User: A phenylalanine sits on one strand of the site in question, part of a DUF302 domain-containing protein from Hyphomicrobiales. The binder is a nanobody, numbered sequentially along its chain.

Target: MRFALFTRTLPANVRVYINPAHVVAVDTFANYTRIHTLAAAQDSIGPMHTIGVVEGIDQVISALQHAATG

Starting binder: EVQLVESGGGVVQPGGSLRLSCAASGSDFSLFALAWYRQAPGKQRELVALIARDGSTDSADSVKGRFTISRVNAKDTVYLQMNSLRPEDTALYYCYMEGEENYRLVHYWGQGTLVTVSS

A model of the two together, with the target as the first chain:
Amino acid sequence: MRFALFTRTLPANVRVYINPAHVVAVDTFANYTRIHTLAAAQDSIGPMHTIGVVEGIDQVISALQHAATG
Amino acid sequence: EVQLVESGGGVVQPGGSLRLSCAASGSDFSLFALAWYRQAPGKQRELVALIARDGSTDSADSVKGRFTISRVNAKDTVYLQMNSLRPEDTALYYCYMEGEENYRLVHYWGQGTLVTVSS
């Protein structure tokens, strides 16, 4: 299973790995891209459903597609 | 608890101006992108204007050149300056903010302020 790596809008310069199999939609708001997931990443804070990233929407889609074929 | 309260709506003649305000409590406004939406009777809610955390703005084509969004983070307030108002601008105007809390995007809506443009 390969993950796609992106940079969160906040906290600044924090990386996030996204499992392309859990992505249901990608859209934009303001100056960032939103990645909507079926299942959030598990951590001590709880589930995460929508993640904001700094990469442009075309870059995000390409990275998710590439990870999905690996 | 996060609350958004809109104000500044009212009745105005075509060609007139209004300035809407939205004040937030319970959150650090500087961490949010902000927007105004509107909903006219029988229509879907639509984006009017947005302002990013870095101050960059965008607006719907139907209001470009007439409406200006701005923010004053020190006051936790976002504004919508509406000029050259038209009857089709009649709607309930909502404040919206979106940002990160606990490593996920969250959003909040205000209750709306009514703008009526009529002769």

How do they meet?

Reply: All structures and binding changes here are computed predictions, not observations. The binder's Ala33, Ala35, Tyr96 and Glu98 surround that phenylalanine, Phe29. In CDR3, Glu98 and Glu100 form salt bridges with the target's Arg34 and Arg8, while Leu105 lies against the strand from Thr50 to Gly52. The best design so far serves as the reference.

User: Is A35L+A52S predicted to make the binder stick better?

Reply: No, predicted binding is far worse. Ala35 in CDR1 rests against the target's Phe29, and Ala52 in CDR2 grazes Ala30 and Asn31. The candidate has no reliable pose. Leucine may crowd Phe29, though neither swap is tested alone.

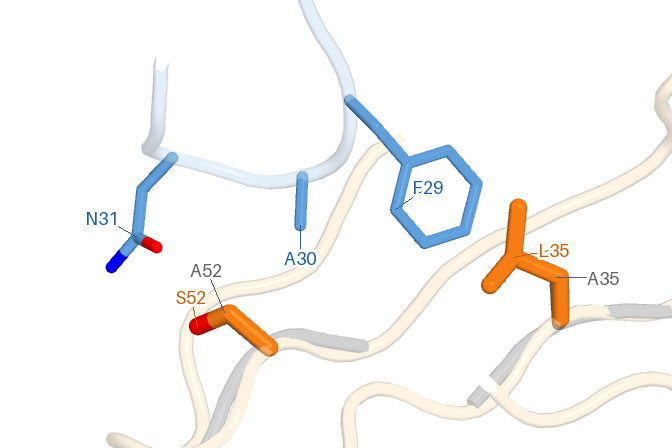
A35L+A52S laid onto the reference pose near the target's Phe29, Ala30 and Asn31, with old side chains gray, new ones orange and target residues blue. Dashes in these pictures mark polar contacts in a single prediction; some don't hold up in repeat predictions, and the text doesn't count them.

User: Should R53N+E100N give the target a stronger partner?

Reply: No, a weaker one is predicted. The binder's Arg53 and Glu100 both lean on the target's Leu10. Shorter asparagines may not reach it, and the charge that pairs with Arg8 is gone, but the pose is too uncertain to confirm either cause.

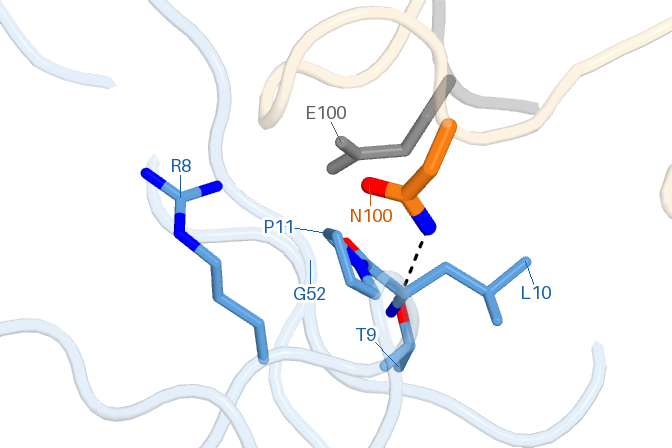
E100N beside the target's Arg8, Leu10 and Pro11.

User: Is S56N+E100W expected to bind worse than the reference?

Reply: Yes, it is predicted to be worse, with no dependable pose. Ser56 in CDR2 only brushes the target's Asn31. Tryptophan replaces Glu100 with a bulky ring that cannot form a salt bridge to Arg8, which may matter more.

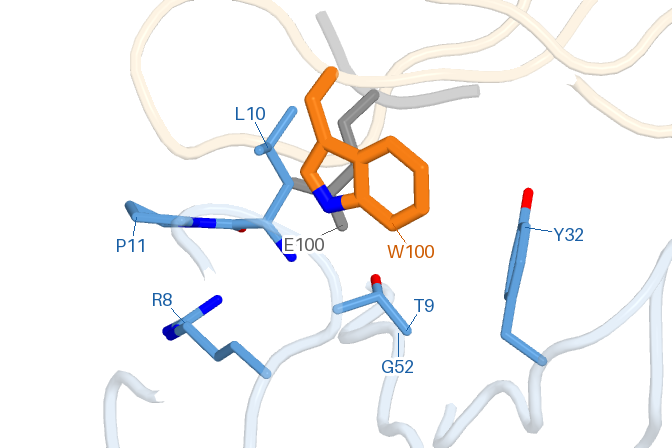
E100W near the target's Arg8, Leu10 and Tyr32.

User: Does R53I+R104L improve predicted binding?

Reply: No, predicted binding drops. The binder's Arg53 lies on the target's Leu10, while Arg104 skims Arg8 and Met48 to Thr50. Both positive charges give way to hydrophobic groups, but without a settled pose the cause stays unclear.

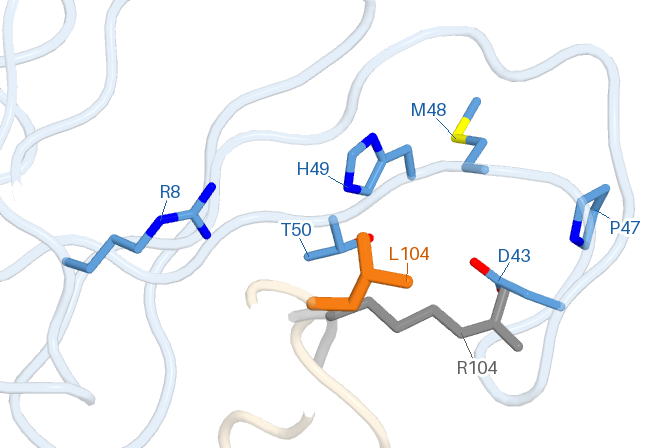
R104L near the target's Arg8, Met48, His49 and Thr50.

User: Would H107P make a stronger partner in the predictions?

Reply: Yes, a stronger one is predicted, and it becomes the reference. Neither histidine nor proline keeps steady contact with the target, so proline may act by stiffening CDR3. The binder's Phe32, Leu50 and Glu98 gain packing on the target's Leu10, Phe29 and Tyr32, respectively. Glu98 stops packing against Arg34, and Leu105 leaves Tyr32.

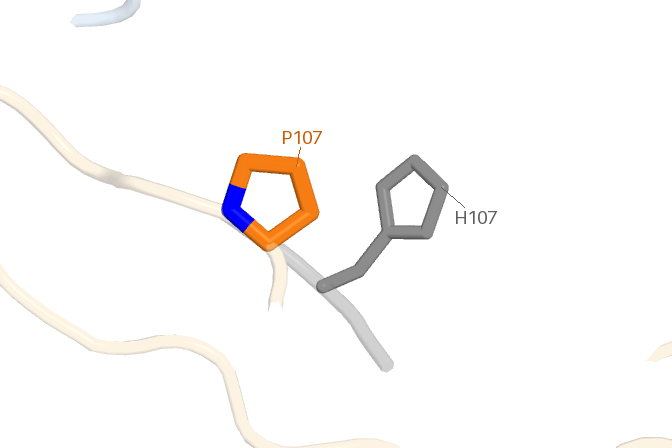
H107P, with no target residue close enough to draw.

User: Should E101Y+Y103F bind worse than this reference?

Reply: Yes, the prediction is worse. Binder position 101 hardly reaches the target's Ile45 either way. Phe103 keeps the backbone hydrogen bond to Arg8 and packing on Arg8 and Pro11, but lacks the tyrosine's contact with Val14. The binder's Val106 also leaves Ile45, so the CDR3 fit may be looser.

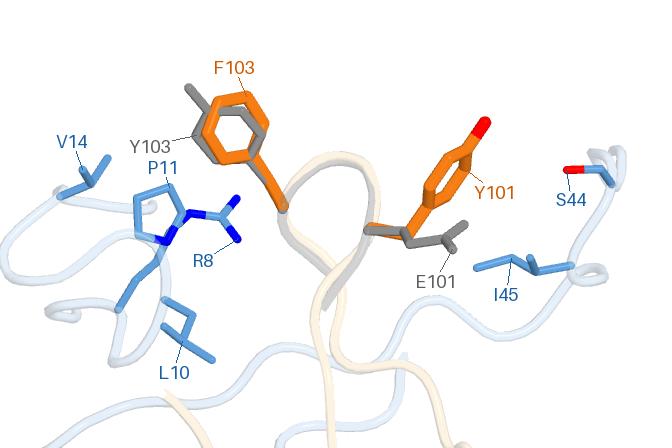
E101Y+Y103F near the target's Arg8, Pro11, Val14 and Ile45.

User: Is S56R+N102D modelled to stick better?

Reply: No, modelled binding is far worse. Binder position 56 still just grazes the target's Asn31, and 102 has no steady contact before or after. Elsewhere, packing shifts, with Glu98 losing it on the target's Tyr32 and Val106 on Ile45. These contacts hardly explain so large a drop.

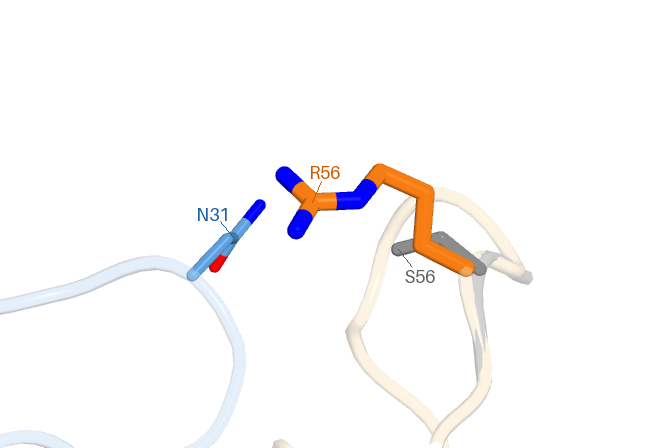
S56R beside the target's Asn31.

User: Is L31Y+A52H a stronger predicted partner?

Reply: No, a much weaker one is predicted. Binder position 31 remains at the fringe of the target's Leu10. Unlike alanine, His52 presses on Ala30 and Asn31 and hydrogen-bonds to Asn31, including its backbone. The added contacts don't explain the loss, though either new ring could strain its loop.

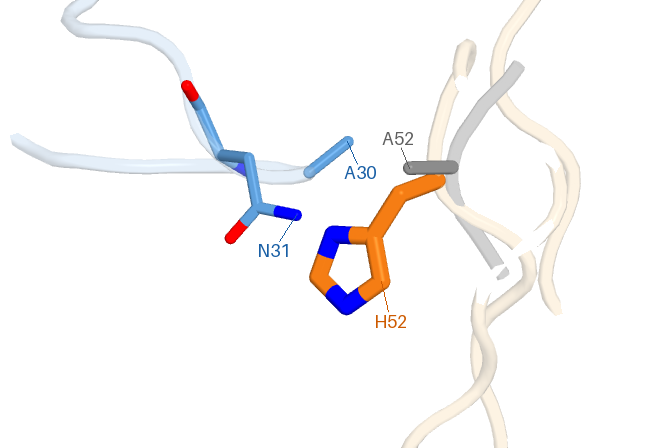
A52H beside the target's Ala30 and Asn31.

User: Is A35R+R104W expected to bind worse?

Reply: Yes, far worse by prediction, and no trustworthy pose emerges. In the reference, the binder's Arg104 now forms a salt bridge with the target's Asp43, packs on Ile45 and His49, and hydrogen-bonds to His49. Tryptophan may fit badly there. Replacing Ala35 again puts something larger beside Phe29, suggesting limited room.

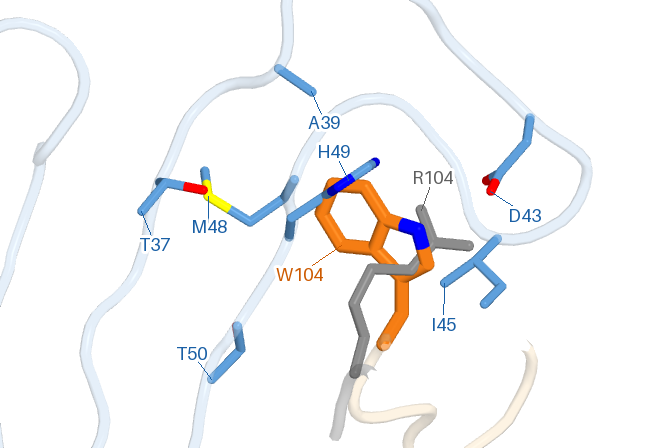
R104W laid onto the reference pose near the target's Asp43, Ile45 and His49.

User: Does S56R+Y96F improve computed binding?

Reply: No, computed binding worsens. The binder's Phe96 meets the target's Phe29 as tyrosine does, and Arg56 stays marginal to Asn31. Contacts offer little explanation. Both candidates carrying S56R fall behind, but the missing hydroxyl could also matter.

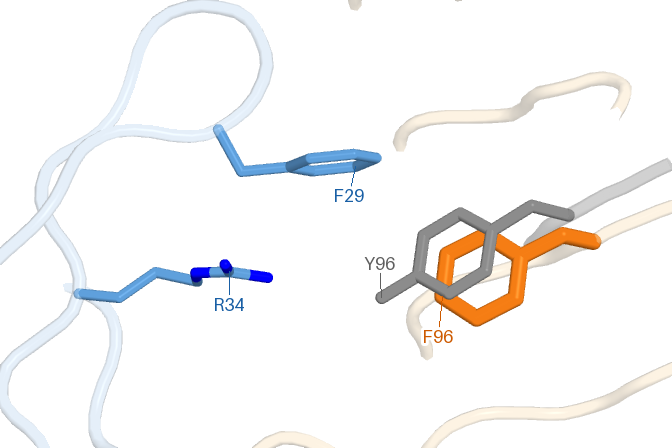
Y96F near the target's Phe29 and Arg34.

User: Should E101Y+Y103W give the target a stronger partner?

Reply: No, a weaker one is expected. The binder's Tyr101 now packs on the target's Ile45. Trp103 keeps its hold on Arg8 but loses Pro11 and Val14. Tyrosine may suit 103 better than either alternative ring, although E101Y accompanies both.

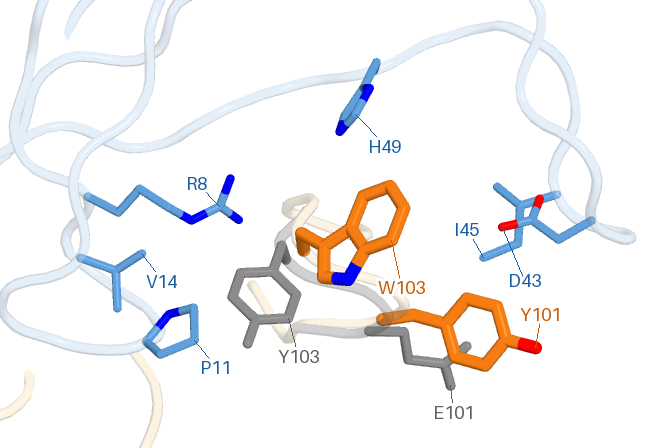
E101Y+Y103W near the target's Arg8, Pro11, Val14 and Ile45.

User: Is F32Y+R104I predicted to bind worse?

Reply: No, it is predicted to bind better, and both swaps enter the reference. The binder's Tyr32 keeps the phenylalanine's contact with the target's Leu10. Ile104 gives up the Asp43 salt bridge and His49 hydrogen bond, yet still packs on Ile45 and His49. Those polar links appear dispensable, and isoleucine may suit this patch, but the credit cannot be divided.

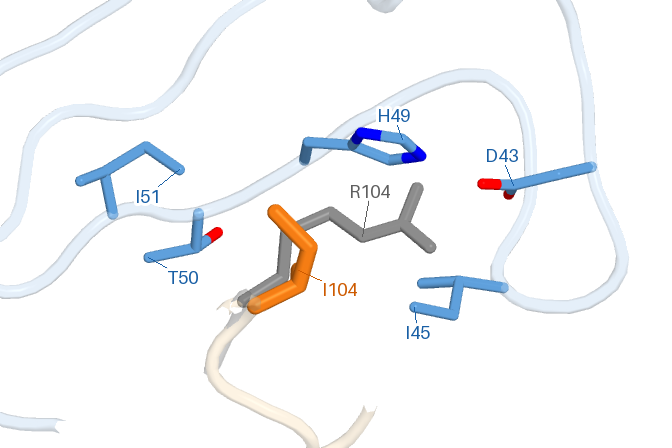
R104I near the target's Asp43, Ile45 and His49.

User: Is E100Y+L105V expected to stick better?

Reply: No, expected binding is far worse, and the pose is unresolved. The binder's Glu100 rests on the target's Leu10. Leu105 nestles among Leu10, Arg34, Thr50, Ile51 and Gly52, with a backbone-to-backbone hydrogen bond to Thr50. Shorter valine may underfill that space, while tyrosine may crowd position 100.

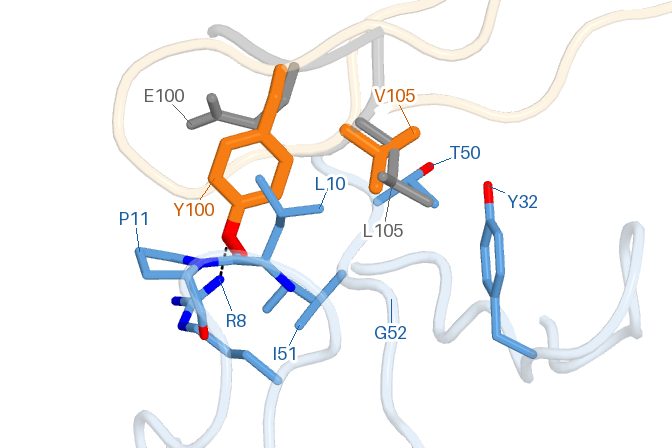
E100Y+L105V near the target's Leu10, Thr50, Ile51 and Gly52.

User: Would E101D+L105H be a stronger partner in the model?

Reply: No, a much weaker one is predicted, without a credible pose. The binder's Glu101 scarcely meets the target's Ile45, so suspicion falls on replacing the well-packed Leu105 with a flat, polar ring.

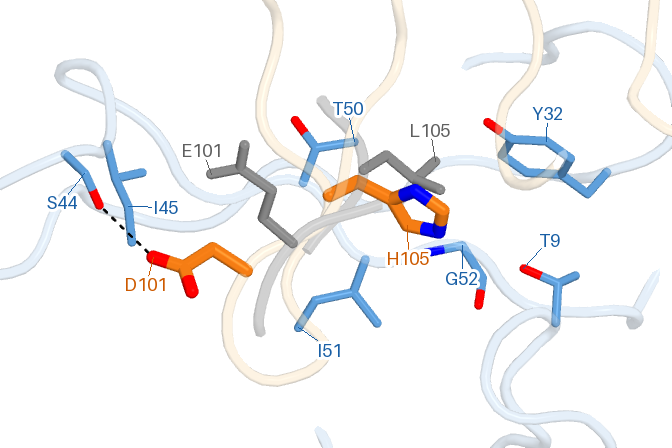
E101D+L105H near the target's Ile45, Thr50, Ile51 and Gly52.

User: Should A52V+I104V bind worse than the reference?

Reply: Yes, worse binding is predicted. The binder's Val52 packs on the target's Ala30 and Asn31, and Val104 adds Thr50 to its Ile45 and His49 contacts. However, Asp54 loses its hydrogen bond to Asn31 and Leu50 leaves Phe29. Branching at 52 may displace CDR2.

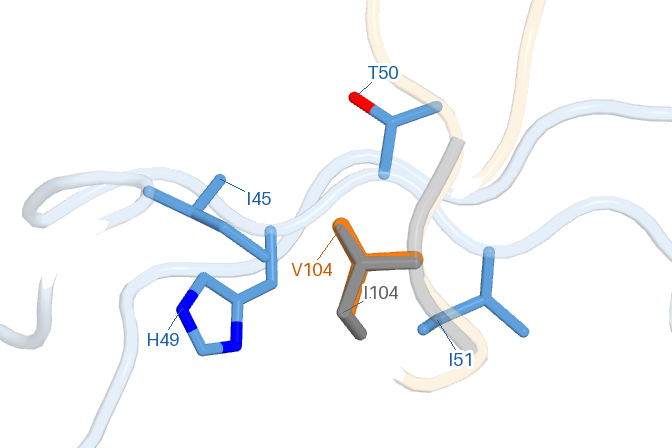
I104V near the target's Ile45, His49 and Thr50.

User: Does A52S+R53Q improve predicted binding?

Reply: Yes, predicted binding improves, and this becomes the reference. The binder's Ser52 packs on the target's Asn31 and hydrogen-bonds to its backbone, where alanine only grazes it. Gln53 gives up the hydrogen bonds to Thr9 and packing on Leu10 that arginine makes by this stage, and Ala35 and Leu50 lose contact with Phe29. Serine's bond may outweigh those losses, though it is never isolated. The gain also points to A35L as the likelier problem in A35L+A52S.

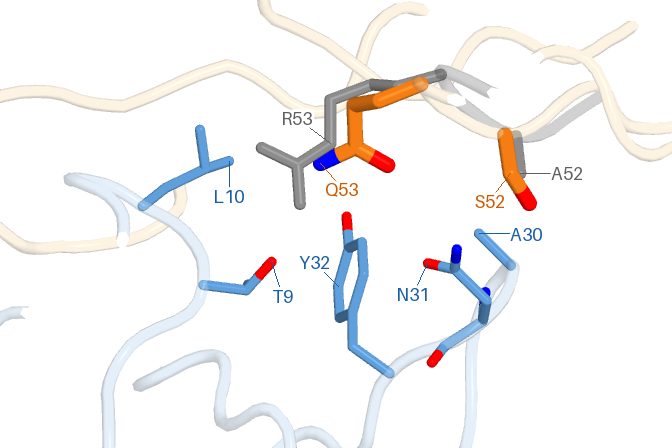
A52S+R53Q near the target's Thr9, Leu10 and Asn31.

User: Which design is best overall?

Reply: The one carrying F32Y+A52S+R53Q+R104I+H107P. It is predicted to bind far better than the start, with a confidently modelled interface.

Final binder: EVQLVESGGGVVQPGGSLRLSCAASGSDFSLYALAWYRQAPGKQRELVALISQDGSTDSADSVKGRFTISRVNAKDTVYLQMNSLRPEDTALYYCYMEGEENYILVPYWGQGTLVTVSS

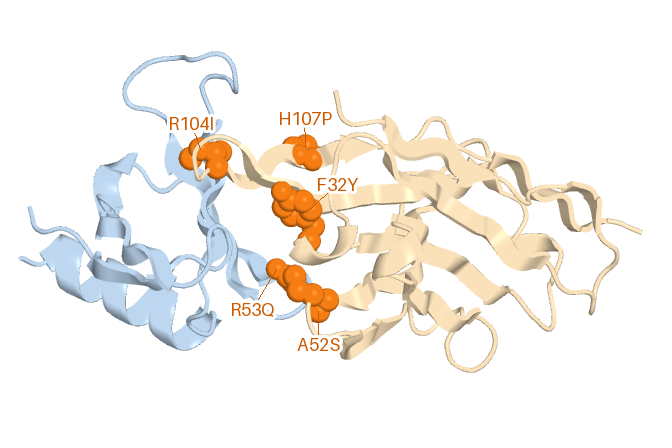
The final complex, with the target pale blue, the binder pale orange and side chains changed from the start as orange spheres.

User: What does this target want from a binder?

Reply: The predictions favor leucine at binder position 105, with its backbone paired to the target's Thr50, flanked by Ile104 and Val106 against Ile45. They favor Tyr103 on the target's Arg8 and Pro11, and Glu98 bonding to its Tyr32 and Arg34. The binder's Ala33 and Tyr96 cover Phe29, while its Tyr32 and Glu100 cover Leu10. Small, polar Ser52 and Asp54 hydrogen-bond to the target's Asn31, and Pro107 helps without steady contact.

With the caveat that these swaps come in pairs, the predictions discourage enlarging the binder's Ala35, putting bulky or branched groups at 52 or arginine at 56, and replacing Glu100, Tyr103 or Leu105. Extra contacts alone do not ensure better predicted binding.